Nanobody edits at the TusA interface

The site on the sulfurtransferase TusA posed a mixed chemical problem. A binder had to fit both an N-terminal loop bearing hydrophobic side chains and a neighbouring sheet where nonpolar patches lay among acidic and basic groups.

Target sequence: MSDGFVPKSFHYDLKGLKCPLPALKTGKRLAELAPGSLLTVETTDPLAVIDIPHLCQQDGHRLIESEKTESGHRFVIARS

Starting nanobody (VHH): QLQLQESGPGLVKPSETLSLTCTVSGGSSSKNIIVWGWIRQPPGKGLEWIGHIINNVFPDYNPSLENRVTISVDTSKNQFSLKLSSVTAADTAVYYCARARISPRTHGTSVVRGQGTLVTVSS

Predicted complex (target, then binder):
Amino acid sequence: MSDGFVPKSFHYDLKGLKCPLPALKTGKRLAELAPGSLLTVETTDPLAVIDIPHLCQQDGHRLIESEKTESGHRFVIARS
Amino acid sequence: QLQLQESGPGLVKPSETLSLTCTVSGGSSSKNIIVWGWIRQPPGKGLEWIGHIINNVFPDYNPSLENRVTISVDTSKNQFSLKLSSVTAADTAVYYCARARISPRTHGTSVVRGQGTLVTVSS
Repeated sequence: MSDGFVPKSFHYDLKGLKCPLPALKTGKRLAELAPGSLLTVETTDPLAVIDIPHLCQQDGHRLIESEKTESGHRFVIARS
Repeated sequence: QLQLQESGPGLVKPSETLSLTCTVSGGSSSKNIIVWGWIRQPPGKGLEWIGHIINNVFPDYNPSLENRVTISVDTSKNQFSLKLSSVTAADTAVYYCARARISPRTHGTSVVRGQGTLVTVSS
């Protein structure tokens, strides 16, 4: 299969962490990935549903999905 | 069972727009991330990713082509399309449509590709 057609997909477990750490760590992790990569972030912090979308808007990343989970939220972000 | 079929003109004049449609039949929806897109293979060369659209909303294009490429989706017809503008002989290739399904939980990936259609750019 050709390079670039299937986005590379990564997972980042940030459950248990509280504001501001989920957003800061997500931003740092995304900066380490190649453009077009997908990062799935797991969170339990109730503020993550505000902080993660705000990070994506600020840094120009695309929030692909936000799904409520049993213990918090899961976000899928495409690195711009 | 998922099937993809490319259609469109096999001959395009230089400077014009190459336009292809992929018709999708079968398959089922899921909570996975769905990527629809286009790949090509010029004669004697390797496969080159053209672009894709993630979850029918977020396009991403090969930087070498991005100023000439548009991918769009018509969900009512189960179709998605490629338009490549200002073509030259270098755009002669076999064009394939494809779908990738990515699990955000497990990162499992599956890819289905059409049979391909030759497009020749020539006067």

All structures and outcomes were computed, and none was confirmed by experiment. Residues were numbered sequentially along each chain, not by an antibody scheme. Each round edited the baseline, the best binder so far.

Round 1. G37D+R105S changed a CDR1 glycine that grazed target F5 and a CDR3 arginine lying against the like-charged target R74. As a result, predicted affinity decreased, and the starting design remained the baseline. No reliable binding pose emerged. Aspartate beside the F5 ring may have cost more than any relief of charge repulsion returned.

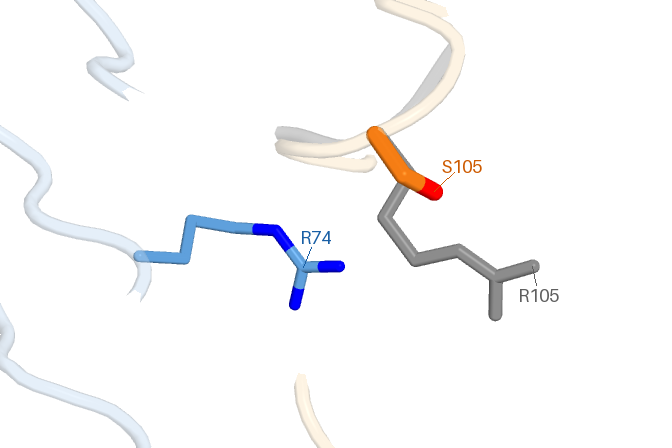
R105S is shown beside target R74, with the old side chain gray, the new one orange and the target's residues blue. Here and below, any dashes link polar atoms that lie close in one sampled model; some don't hold up in repeat predictions, and the text doesn't count them.

Round 2. F58Y+A100G altered a CDR2 ring resting on target R62 and I64 and a CDR3 alanine that skimmed target F5 and V6. Following these edits, the modelled complex was less stable, and neither was kept. Y58 additionally reached target A78, but binder W49 lost its backbone hydrogen bond to target S2, suggesting a looser hold on the N-terminal loop.

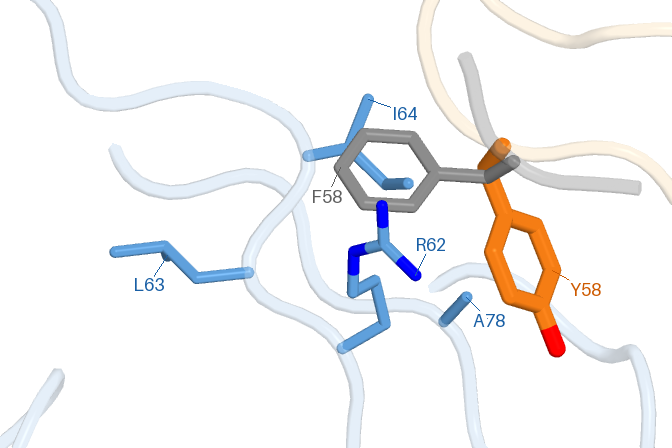
F58Y is shown with target R62, I64 and A78.

Round 3. K31H+H52M+F58W involved K31 in CDR1, marginally touching target E65, and F58, on target R62 and I64. H52, in CDR2, hydrogen-bonded to the target F5 backbone and lay against F5 and P7. The edits greatly weakened predicted binding and were dropped. The binder could not be placed with confidence; losing the histidine's hydrogen bond was one possible cause.

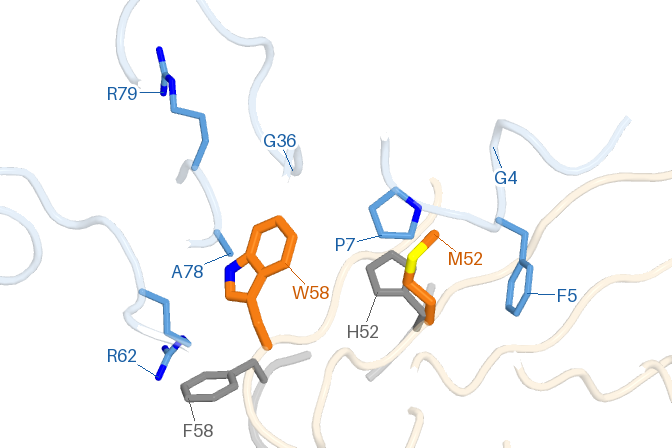
F58W and H52M are shown with target F5, P7, R62 and A78.

Round 4. G37S+I102V+P104E changed the glycine near target F5 and two CDR3 residues. I102 contacted target V6 and P7, while P104 met target V76 and made a backbone hydrogen bond to T40. Predicted affinity for this variant fell sharply, so the baseline stood. With no dependable pose, repulsion between the new glutamate and target E65 and E67 remained a conjecture.

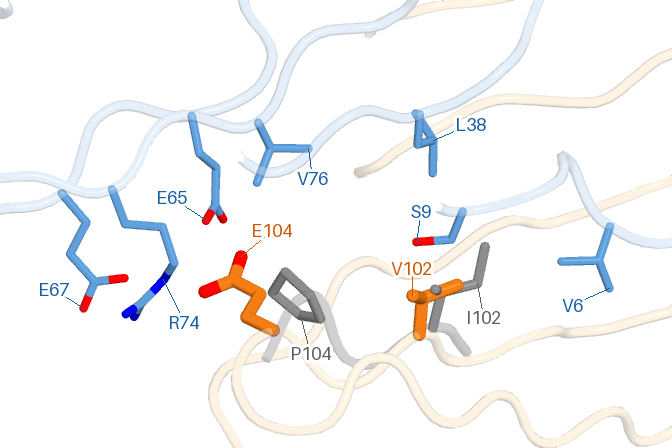
P104E and I102V are shown with target V6, E65, E67 and V76.

Round 5. H52W+P59E replaced the histidine on target F5 and P7 and a CDR2 proline with a backbone hydrogen bond to target R62. As a result, expected affinity decreased, and the pair was discarded. The pose was again uncertain. Tryptophan may have fitted poorly against the loop, though its effect was not separated from the glutamate's.

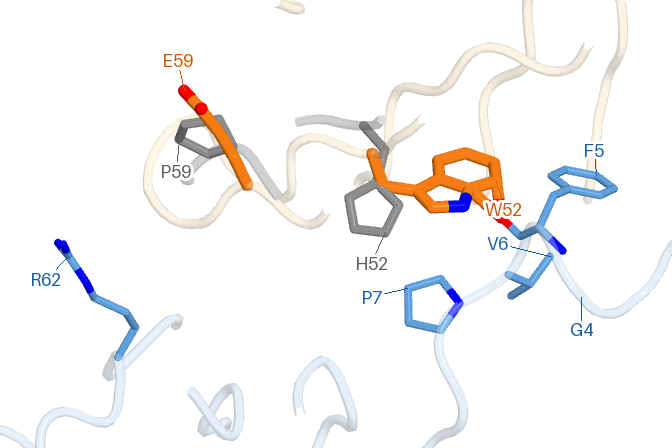
H52W and P59E are shown with target F5, P7 and R62.

Round 6. P104K+H107I+T109S edited CDR3, where P104 met target T40 and V76, T109 touched target V6, and H107 covered target S9, F10 and H11, hydrogen-bonding to S9. Afterwards the modelled complex was about equally stable, and the baseline was retained. K104 formed salt bridges with target E65 and E67, while I107 and S109 kept only faint contacts. Gains and losses plausibly cancelled.

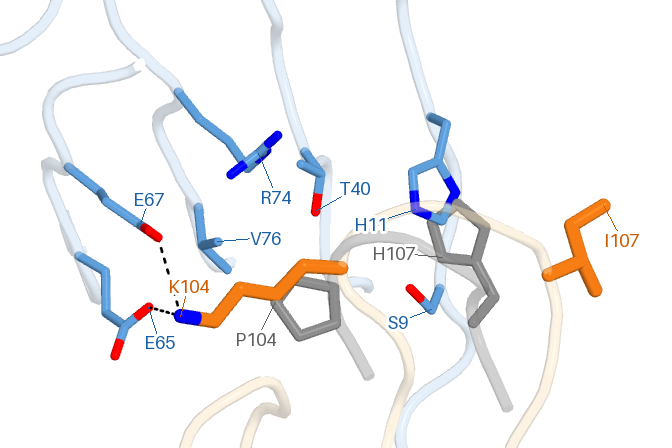
P104K and H107I are shown with target S9, H11, E65 and E67.

Round 7. A100G alone removed the methyl group that skimmed target F5 and V6. This weakened predicted binding and was not adopted. Binder W49 lost its hydrogen bond to target S2 and its contact with G4, and binder V111 left target M1. Glycine's flexibility may have unsettled the surface holding the loop, which could also explain round 2.

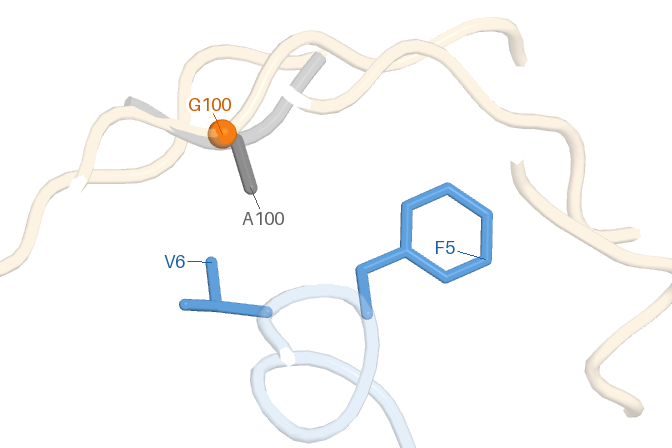
A100G is shown with target F5 and V6.

Round 8. F58E put an acid in place of the ring on target R62 and I64. Predicted affinity stayed about the same, and the baseline did not change. E58 made a backbone hydrogen bond to R62 but no salt bridge. New contacts from binder N55 to target I64 and E65 may have offset the lost packing.

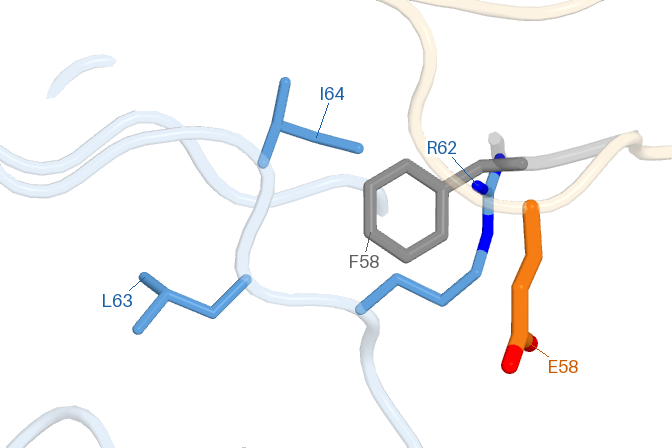
F58E is shown with target R62, L63 and I64.

Round 9. F58Y+R105L+G108K changed that ring, the arginine against target R74, and a CDR3 glycine without lasting target contact. As a result, predicted affinity increased, and this became the baseline. Y58 added target A78, L105 settled on target H11 and E42, and K108 found no steady partner. Binder N55 and V57 gained hydrogen bonds to target E65 and R62, respectively. Reduced repulsion and broader packing were likely contributors, though no edit was isolated.

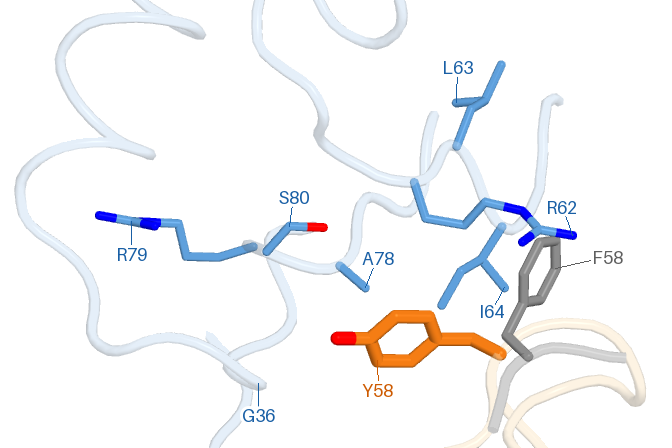
F58Y is shown among target R62, I64, A78 and R79.

Round 10. V57Y+Y58Q+V111M replaced two CDR2 residues on target R62 and I64, with Y58 also on A78, and a CDR3 valine on target M1. Following these edits, the computed complex was less stable, and they were set aside. Y57 and Q58 made hydrogen bonds involving backbone atoms, and M111 shifted to target F5. The ring's packing at position 58 was gone, but round 8 had tolerated a similar loss, so the cause was unclear.

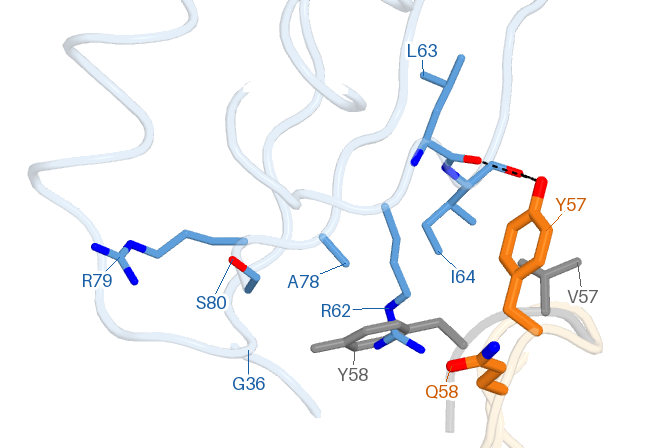
Y58Q and V57Y are shown with target R62, I64 and A78.

Round 11. W36L+H107N exchanged a CDR1 tryptophan that brushed target F5 and the histidine spanning target S9 to H11. The pair strengthened predicted binding and was carried forward. L36 stayed peripheral, while N107 kept the hydrogen bonds to S9 but covered less of the strand. Binder V35 gained contact with target F5, yet other contacts were lost, leaving no clear explanation.

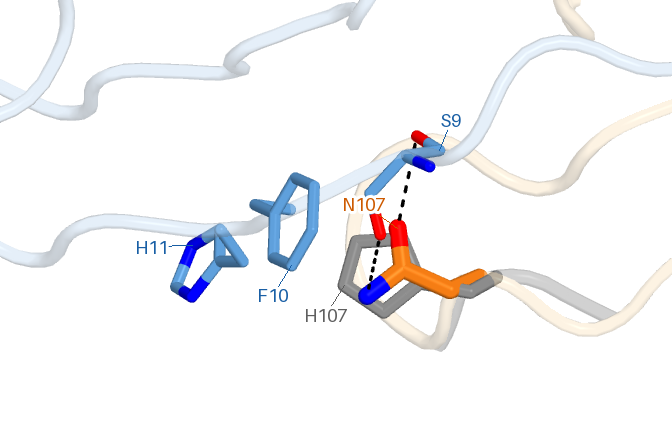
H107N is shown with target S9, F10 and H11.

Round 12. N55S shortened a CDR2 residue that lay on target I64 and hydrogen-bonded to E65. Predicted affinity for the variant was essentially unchanged, and N55 was retained. Serine hardly reached either partner, but binder K31 gained a salt bridge with target E67 and binder A100 closed onto target F5, perhaps compensating.

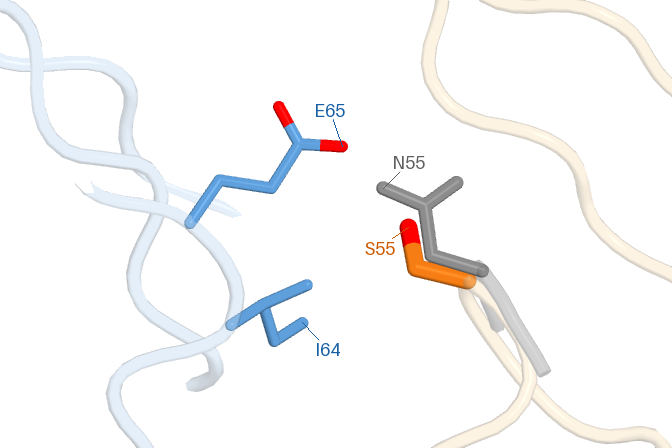
N55S is shown with target I64 and E65.

Round 13. H52E replaced the histidine that hydrogen-bonded to the backbone of target G4 and F5 and pressed against F5 and P7. As a result, predicted affinity decreased steeply, and the edit was rejected. No credible pose remained. Histidine probably suited this spot by combining a compact ring with hydrogen bonding, a pairing that glutamate, methionine and bulky tryptophan could not reproduce.

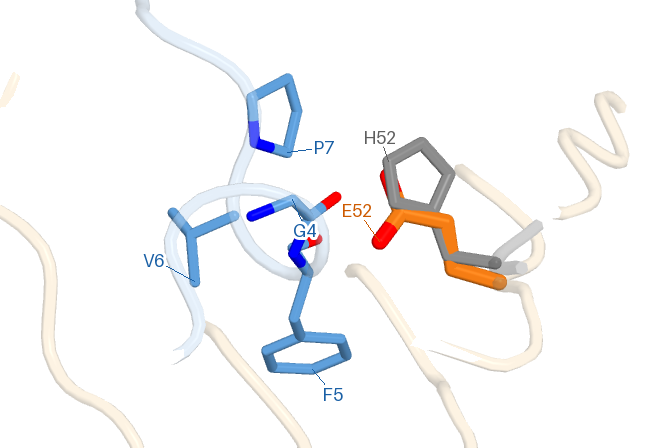
H52E is shown with target G4, F5 and P7.

Round 14. I54V trimmed one carbon from a CDR2 side chain on target L38 and I64. Following the edit, the modelled complex was more stable and became the baseline. V54 kept both contacts, and binder V57 regained target I64. The smaller branched residue may have let CDR2 sit more snugly on the sheet.

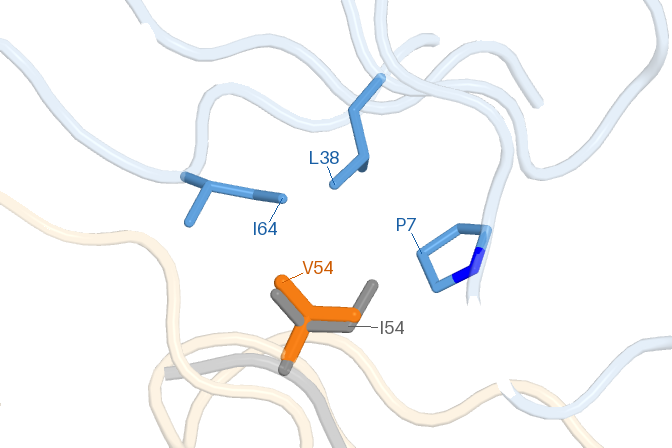
I54V is shown with target P7, L38 and I64.

Round 15. I33V+L105R+N107G changed I33 in CDR1, on target L38 and V76; L105, on target E42 and R74; and N107, on target S9 and F10. The combination weakened predicted binding and was dropped. V33 lost L38, R105 only grazed target H11 and R74, and G107 held no lasting contact. Thinner packing, lost hydrogen bonds and renewed repulsion could each have contributed.

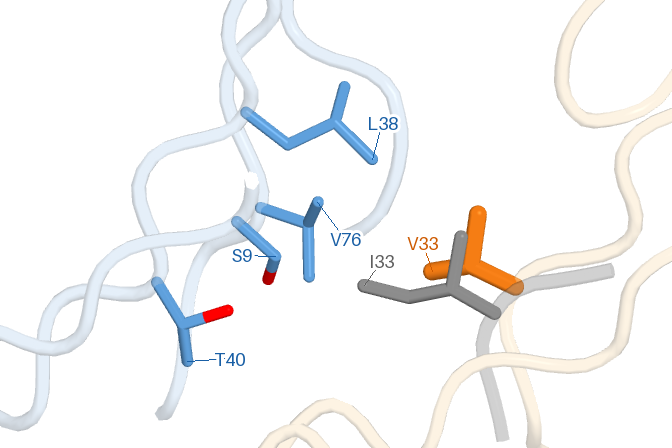
I33V is shown with target L38, T40 and V76.

Round 16. P104K+N107L replaced the proline on target T40 and the asparagine that hydrogen-bonded to target S9 and touched F10. Predicted affinity went up, and both edits entered the baseline. K104 bridged to target E65 and E67 and lay along V76, while L107 covered S9 and F10 without hydrogen bonds. Unlike in round 6, the salt bridges came with packing preserved at position 107, which may explain the difference.

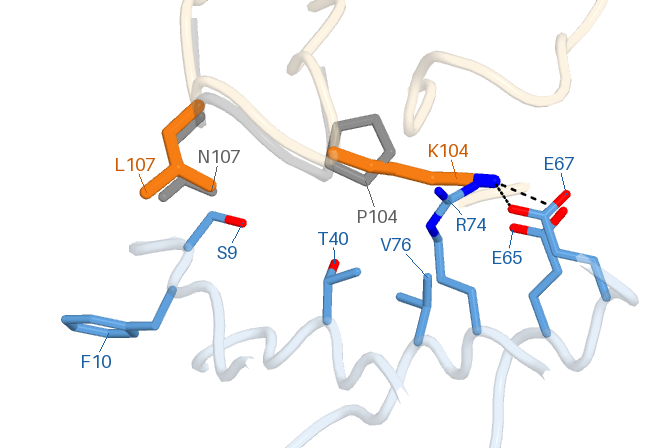
P104K and N107L are shown with target S9, F10, E65 and E67.

Round 17. N32Y+L36D+A100G altered a CDR1 asparagine with no regular partner, the leucine brushing target F5, and the alanine now resting on F5. As a result, expected affinity decreased greatly, and the baseline stood. Y32 found no partner, and D36 and G100 scarcely touched the target. Binder I39, L47 and W49 lost contacts with target F5, S2 and G4, respectively. An acid in a probably buried position, together with the glycine, may have distorted this surface.

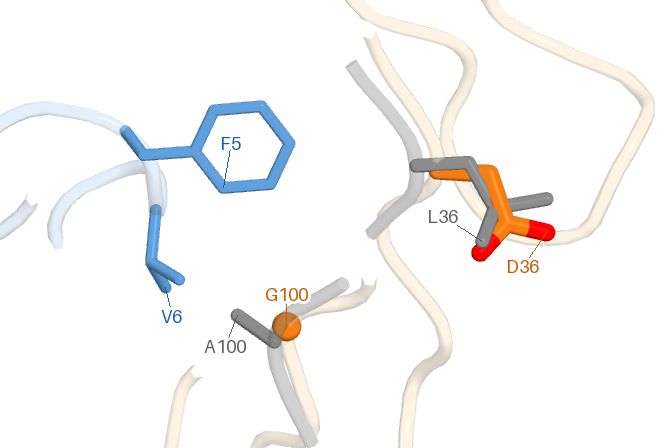
A100G and L36D are shown with target F5 and V6.

The best design overall came from round 16 and carried W36L+I54V+F58Y+P104K+R105L+H107L+G108K. Its predicted binding was far better than the starting design's, and its interface was modelled with confidence.

Final sequence: QLQLQESGPGLVKPSETLSLTCTVSGGSSSKNIIVLGWIRQPPGKGLEWIGHIVNNVYPDYNPSLENRVTISVDTSKNQFSLKLSSVTAADTAVYYCARARISKLTLKTSVVRGQGTLVTVSS

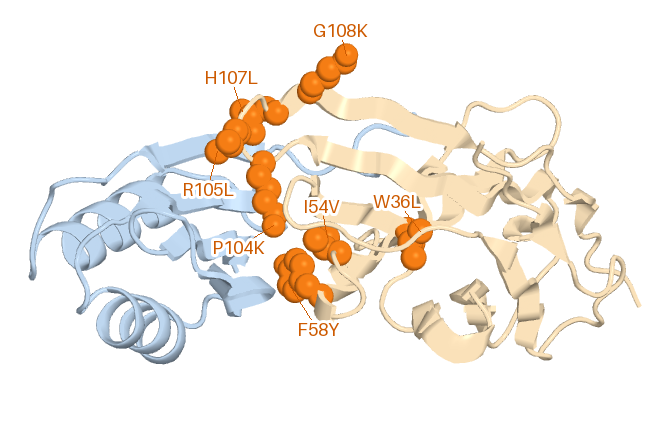
The whole final complex is shown with the target pale blue, the binder pale orange and side chains that differ from the start as orange spheres.

At the target's N-terminal loop, the predictions favored a largely nonpolar cradle of binder V35, I39, L47, W49, A98, A100 and I102, with H52 hydrogen-bonding to the loop backbone. They disfavored glutamate at 52 and glycine at 100. Other replacements of H52, and acids at 36 or 37, also fared poorly, though only tested in combinations.

On the sheet, the predictions favored valine over isoleucine at binder position 54, against target I64. Evidence from combined edits supported I33 on target L38 and V76, Y58 across target R62, I64 and A78, and K104 beside target E65 and E67. It also pointed to leucine at 105 and a side chain at 107 able to cover target S9 and F10. On the same less certain evidence, the choices to avoid were glycine at 107 and like-charge pairings: an acid at 104, or arginine at 105 beside target R74.